# Substitutions in an antibody Fv directed at a RING-type zinc finger

The starting design was an antibody Fv modelled against a RING-type zinc finger from Corchorus olitorius. Its heavy chain lay on the target's loops, while its light chain reached across to the helices.

Target sequence: MSDQQENNNNNEAEEFDMADALVMPAPDAKAEADRIRTMVSELPTAPSDDICSICHDDIEQGKQLSCNHVFHQNCIANALIQSGRECPLSRASV

Starting design: VH: QVQLQQSGPELVRPGASVKISCKASGYTKKSLLLNWVKQRPGQGLEWIGWIITNSDITKYNEKFKGKATLTVDKSSSTAFMQLSSLTSEDSAVYFCATKVSSSKEYWGQGTTVTVSS VL: DIVMTQAAFSNPVTLGTSASISCRSSKSLLLYDGSAFFYWYLQRPGQSPQLLIYRVSNRGSGVPDRFSGSGSGTDFALRISRVEAEDVGVYYCGQITFLPITFGTGTKLELK

The two are predicted to dock like this:
Amino acid sequence: MSDQQENNNNNEAEEFDMADALVMPAPDAKAEADRIRTMVSELPTAPSDDICSICHDDIEQGKQLSCNHVFHQNCIANALIQSGRECPLSRASV
Amino acid sequence: QVQLQQSGPELVRPGASVKISCKASGYTKKSLLLNWVKQRPGQGLEWIGWIITNSDITKYNEKFKGKATLTVDKSSSTAFMQLSSLTSEDSAVYFCATKVSSSKEYWGQGTTVTVSS
Amino acid sequence: DIVMTQAAFSNPVTLGTSASISCRSSKSLLLYDGSAFFYWYLQRPGQSPQLLIYRVSNRGSGVPDRFSGSGSGTDFALRISRVEAEDVGVYYCGQITFLPITFGTGTKLELK
């Protein structure tokens, strides 16, 4: 967690397990993941000579976020699903 | 073949700074993502941060913010790491490393920094 | 930070037999698509680390087929069949799924 920490929305002082707060029911988690994958698939495709900072491999064709950073489609989809809807480099909302 | 050649060993006094280099050669890509890794004697590997050479974008391990500064000279394809305010805990071997594909990763030979009073 | 835990030593092995080295992460490294950015490295005495296994189970370029990786979630293993003298060294696991990048503490493989 590059600490998209979480949370204005909570603190552990309230005796709840953060793992429980992060676990979504399977139908809701799948639906959210599907929405994110669809959103990513609709992002502009851009050529890039740069490196995907998520997997550290080069990019030939990638997906460009509104902040202009480019990532492999699967890499950015997984990052948004796993860590929240922010660019891994700029932290801008996706 | 990609090669990462690091600068030679450094013997420095506490409180000083040191700048070590990592020169990349043998690649055809516009950019590399170079990781820097610390290894103290008898201890494991500790990630310091990375720099993307084309864009100068960096990420740091929070533990090394204020200690390490990563830069690159694009004209010589050389990355640098400066370590400041040296203490005995900074005595270590430092590596640079980069991936060129999922299955191929290259590491420099390491630079030994010894902080001695 | 994701803590990667390894035993400091493997049981000593006889040349030509198999060895297994374990790594446990403090948080699941499994991404929603079933992948994980989990890696094994070997550092031979006096040398830099060398990539052995990328993304859990794939051998790096030039790595002999006697090395294999497995695992999921939080529990990962490296198996070395037919151990050779050149396999002596320290084995590190590492992950780049979450920043900061973290490595295990290393497991030293020793021969009997």

Binder residues carry the prefix H: (heavy) or L: (light), target residues carry none, and numbering is sequential along each chain. H:Leu33 rested against Ile51, Ser53 and His56, and H:Lys29 against Asp58. L:Ile96 covered Cys55 and His56, while CDR-L1 met helical residues including Asn78, Ile81 and Gln82. All structures and outcomes were computed predictions, untested by experiment. Each design was built on, and compared with, the best so far, termed the parent sequence.

## Glutamate in place of L:Arg55

Glutamate in place of L:Arg55 left predicted affinity about the same and was not retained. This CDR-L2 arginine had only grazed Asp57. The glutamate put a like charge nearby at no evident cost, suggesting a peripheral position.

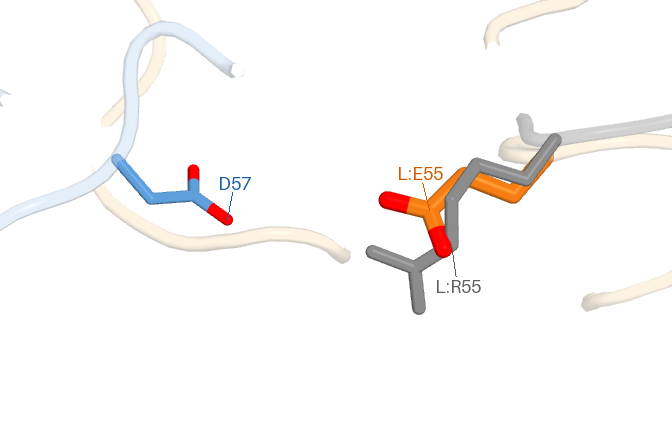
Glutamate (orange) in place of L:Arg55 (gray), with target Asp57 (blue). In every panel, a dashed line is a polar contact in that particular model; the text counts only contacts that most of the models share.

## Serine in place of H:Val100, alanine in place of L:Ile96

Serine in place of H:Val100 with alanine in place of L:Ile96 was predicted to diminish binding. The CDR-H3 valine had scarcely reached Asp58, whereas the CDR-L3 isoleucine had packed against Cys55 and His56. Alanine may have been too small to do likewise, but no reliable pose emerged and the two effects could not be separated.

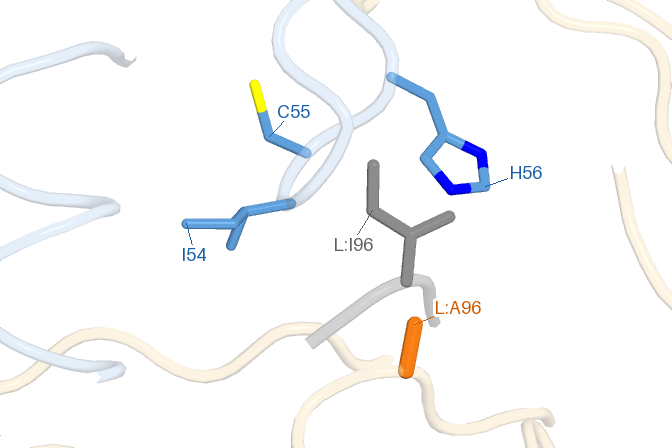
Alanine in place of L:Ile96, with Ile54, Cys55 and His56.

## Leucine in place of H:Lys29, phenylalanine in place of L:Tyr32, tyrosine in place of L:Leu99

Predicted affinity fell with leucine in place of H:Lys29, phenylalanine in place of L:Tyr32 and tyrosine in place of L:Leu99. These removed a positive charge beside Asp58, took the hydroxyl from a ring facing the helices and enlarged a residue lacking stable target contact. The complex could not be modelled confidently, leaving the cause open.

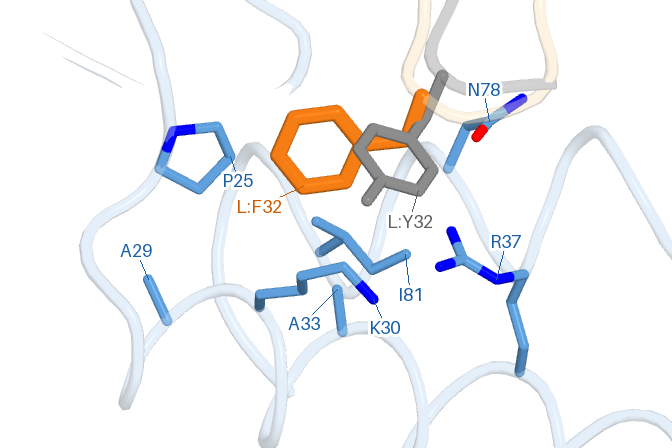
Phenylalanine in place of L:Tyr32, with residues including Lys30, Ala33, Arg37 and Ile81.

## Asparagine in place of H:Ser31, isoleucine in place of H:Ser101

Asparagine in place of H:Ser31 and isoleucine in place of H:Ser101 made little difference to predicted binding. The asparagine settled against Ile51, which serine had only brushed, and L:Phe37 gained contact with Ile54. The isoleucine, like its predecessor, hardly met Asp57. The added packing brought no clear benefit, and the parent sequence stood.

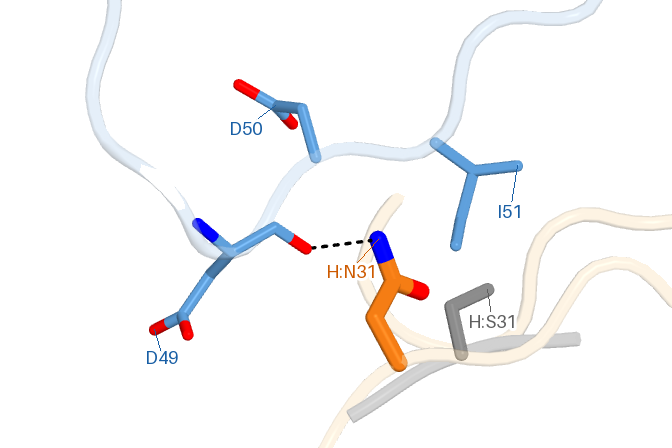
Asparagine in place of H:Ser31, with Asp49, Asp50 and Ile51.

## Serine in place of L:Ile96

On its own, serine in place of L:Ile96 was predicted to diminish binding. No dependable pose was obtained, but the result suggested that Cys55 and His56 were better covered by a bulky nonpolar side chain than by a small polar one.

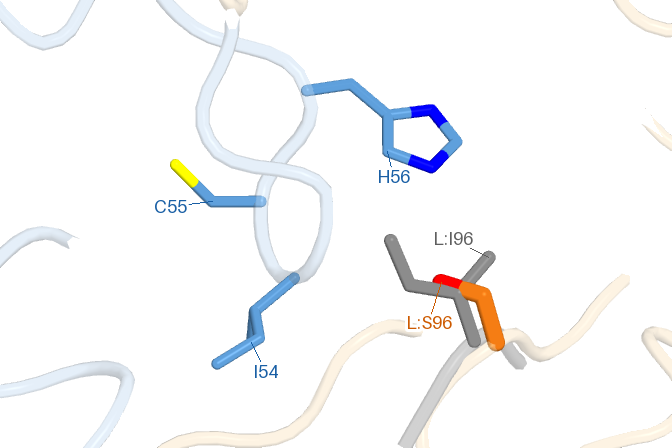
Serine in place of L:Ile96, with Ile54, Cys55 and His56.

## Arginine in place of H:Asn54, glutamate in place of L:Arg55

With arginine in place of H:Asn54 and glutamate in place of L:Arg55, predicted affinity rose, and both entered the parent sequence. The CDR-H2 arginine reached Asp50, whereas asparagine had made no lasting contact; the glutamate had no steady partner. H:Lys30 gained a salt bridge to Asp49, H:Ser31 packing against Asp50 and H:Lys99 a hydrogen bond to the Cys55 backbone, although H:Leu33 left Ser53. Since the glutamate alone had been neutral, a long cationic side chain beside the acidic loop was the likelier cause.

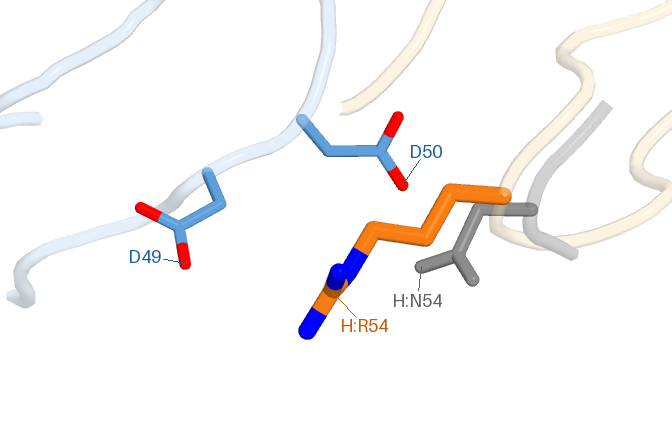
Arginine in place of H:Asn54, with Asp49 and Asp50.

## Methionine in place of H:Leu33, serine in place of H:Lys99

Methionine in place of H:Leu33 and serine in place of H:Lys99 lowered predicted affinity. Methionine kept Ile51 and His56 and added Ser53. In CDR-H3, serine bonded to the His56 backbone, replacing lysine's packing on that residue and its bond to Cys55. Losing a positive charge near the acidic loop may have mattered, though neither substitution was tested alone.

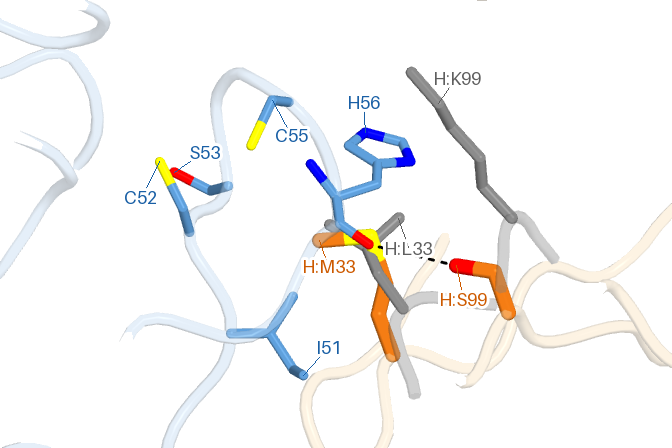
Methionine in place of H:Leu33 and serine in place of H:Lys99, with Ile51, Ser53, Cys55 and His56.

## Alanine in place of L:Leu31

Alanine in place of L:Leu31 was predicted to boost binding and was carried forward. Both side chains lay against Asn78, but the neighbouring L:Leu30 backbone now formed a hydrogen bond to Gln82. The smaller residue perhaps let CDR-L1 fit the helix more closely.

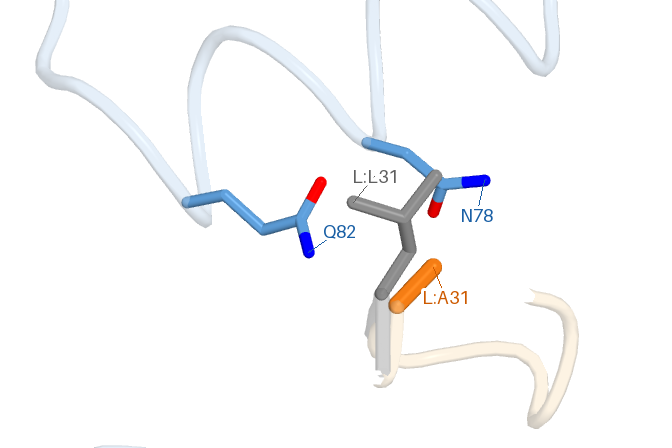
Alanine in place of L:Leu31, with Asn78 and Gln82, the earlier binder overlaid on the new pose.

## Arginine in place of H:Lys29, glutamine in place of L:Ile96, histidine in place of L:Thr97

Predicted affinity fell sharply with arginine in place of H:Lys29, glutamine in place of L:Ile96 and histidine in place of L:Thr97. Yet polar contacts increased: arginine formed salt bridges to Asp57 as well as Asp58, glutamine bonded to the Ile54 backbone, and histidine to Gln82. Packing against Cys55 by L:Ile96 was lost, however, and the new bonds may not have repaid the cost of removing water from polar groups.

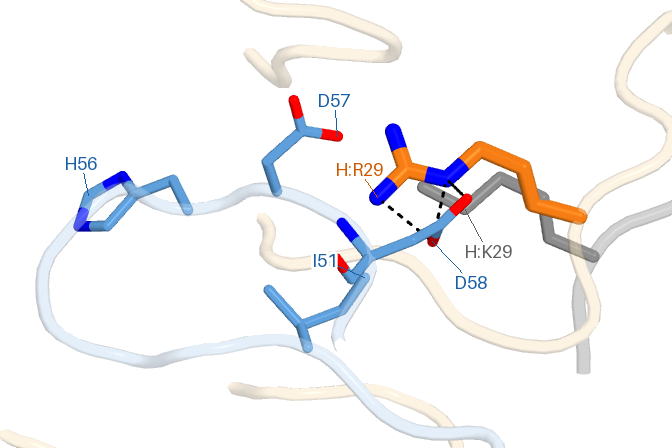
Arginine in place of H:Lys29, with Ile51, His56, Asp57 and Asp58.

## Phenylalanine in place of H:Leu34

Phenylalanine in place of H:Leu34 raised predicted affinity and joined the parent sequence. Neither residue made steady contact with the target, so contacts did not explain the gain. The larger ring may have supported CDR-H1 from within.

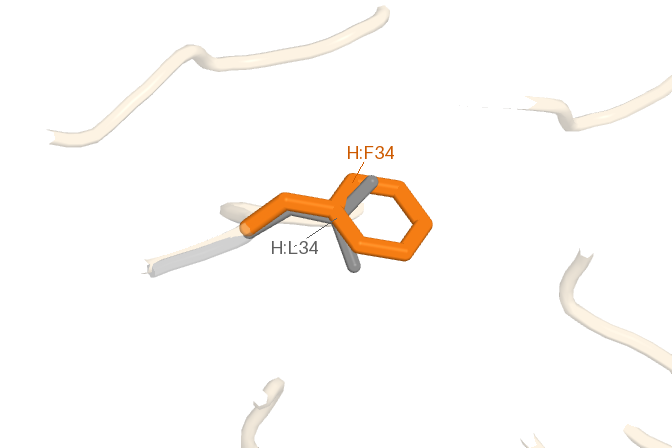
Phenylalanine in place of H:Leu34, with no target residue near enough to show.

## Histidine in place of L:Thr97

Histidine in place of L:Thr97, now alone, was predicted to diminish binding. It formed a hydrogen bond to Gln82, which threonine had merely skimmed, so the contacts gave no reason for the loss. The ring possibly fitted CDR-L3 poorly and may have contributed to the earlier sharp fall.

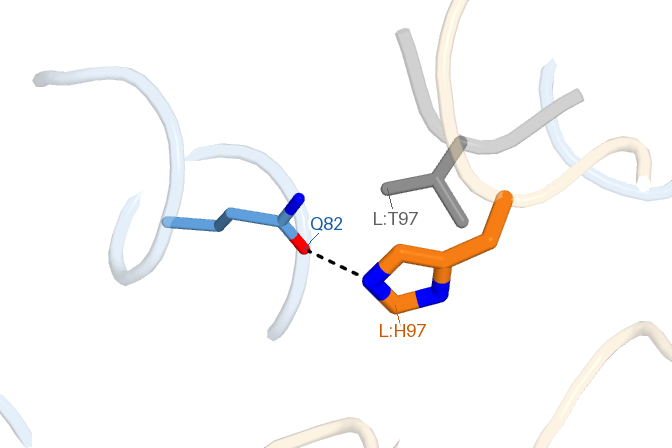
Histidine in place of L:Thr97, with Gln82.

## Valine in place of L:Tyr32

Predicted affinity held roughly steady with valine in place of L:Tyr32, and the parent sequence kept tyrosine. Valine preserved contact with Ile81 but gave up Ala33, Arg37 and a hydrogen bond to Asp34, while L:Phe98 gained packing against Gln82. The ring's wider contacts thus appeared dispensable or replaceable.

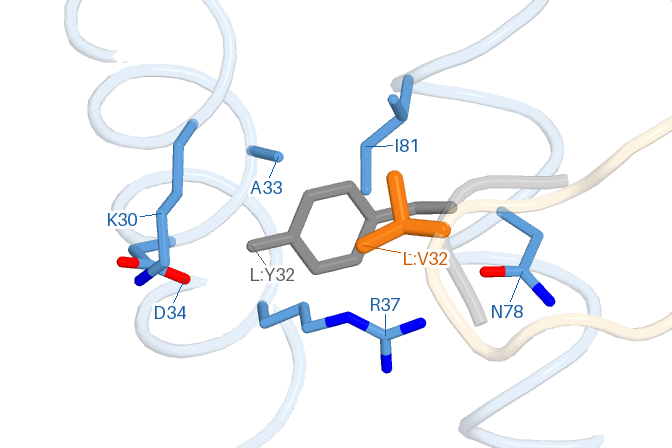
Valine in place of L:Tyr32, with residues including Ala33, Asp34, Arg37 and Ile81.

## Histidine in place of H:Lys29, isoleucine in place of H:Leu33

Together, histidine in place of H:Lys29 and isoleucine in place of H:Leu33 were predicted to diminish binding. The salt bridge to Asp58 became a hydrogen bond, while isoleucine retained Ile51 and His56. Elsewhere, H:Ile52 met Ser53 and H:Lys59 lost its bond to the Pro88 backbone. Histidine, being mostly uncharged, plausibly suited Asp58 less, but isoleucine's different branching could also have contributed.

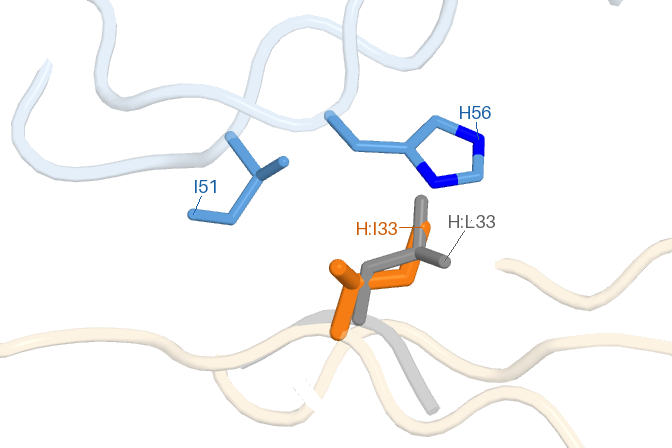
Isoleucine in place of H:Leu33, with Ile51 and His56.

## Arginine in place of H:Lys30, asparagine in place of H:Leu33

Arginine in place of H:Lys30 and asparagine in place of H:Leu33 produced a large fall in predicted affinity. The binder could no longer be placed with confidence. Arginine preserved the charge that had faced Asp49, so losing nonpolar cover over Ile51 and His56 seemed the more probable, though unproven, explanation.

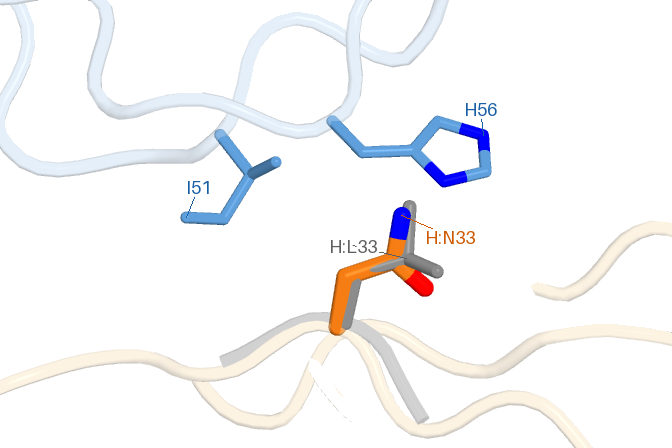
Asparagine in place of H:Leu33, overlaid on the parent's pose, with Ile51 and His56.

## Tyrosine in place of H:Leu32, threonine in place of L:Leu30, leucine in place of L:Phe38

Tyrosine in place of H:Leu32, threonine in place of L:Leu30 and leucine in place of L:Phe38 were together predicted to boost binding, and all were kept. Tyrosine only brushed Ile51, as leucine had, and L:Leu38 likewise gained no stable contact. Threonine lacked its predecessor's backbone bond to Gln82, and H:Ser102 lost its bond to Asp57. These changes did not account for the improvement, which may have reflected loop shape.

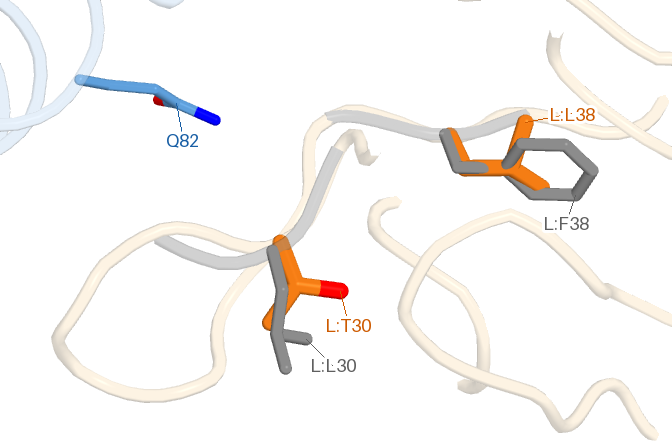
Threonine in place of L:Leu30 and leucine in place of L:Phe38, with Gln82.

## The resulting design and the target's preferences

That last design was the best overall, with a confidently modelled interface and predicted binding far better than at the start. It carried H:Tyr32, H:Phe34, H:Arg54, L:Thr30, L:Ala31, L:Leu38 and L:Glu55.

Final design: VH: QVQLQQSGPELVRPGASVKISCKASGYTKKSYLFNWVKQRPGQGLEWIGWIITRSDITKYNEKFKGKATLTVDKSSSTAFMQLSSLTSEDSAVYFCATKVSSSKEYWGQGTTVTVSS VL: DIVMTQAAFSNPVTLGTSASISCRSSKSLTAYDGSAFLYWYLQRPGQSPQLLIYEVSNRGSGVPDRFSGSGSGTDFALRISRVEAEDVGVYYCGQITFLPITFGTGTKLELK

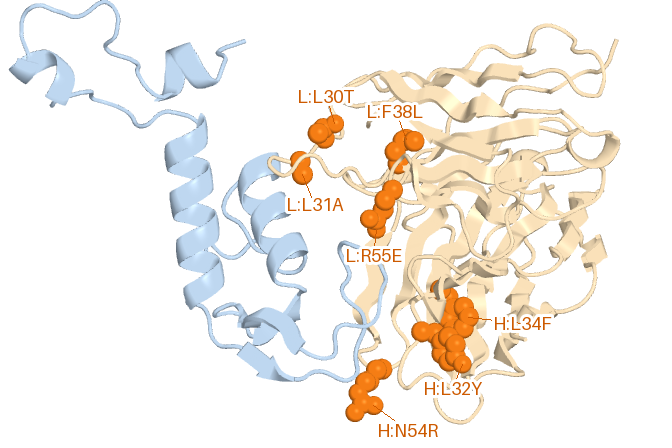
The final complex, with the target pale blue, the binder pale orange and substituted side chains as orange spheres.

The predictions favored long, positively charged side chains along the target's acidic loop: H:Lys29 paired with Asp58, H:Lys99 with Asp57, and H:Lys30 and H:Arg54 with Asp49. Between those charges, they favored nonpolar cover, with H:Leu33 on Ile51 and His56, H:Trp50 on Ser53, L:Phe37 on Ile54 and Cys55, and L:Ile96 on Cys55 and His56. Of these positions, only L:Ile96 was tested alone. At the helices, small L:Ala31 suited Asn78, and either tyrosine or valine served against Ile81. Away from direct contact, aromatic H:Phe34 was preferred to leucine.

The predictions argued against small or polar replacements for L:Ile96 and against histidine in place of L:Thr97. Every design altering H:Lys29 or H:Leu33 also fared worse, though always with other substitutions present. Extra hydrogen bonds or salt bridges did not by themselves ensure higher predicted affinity.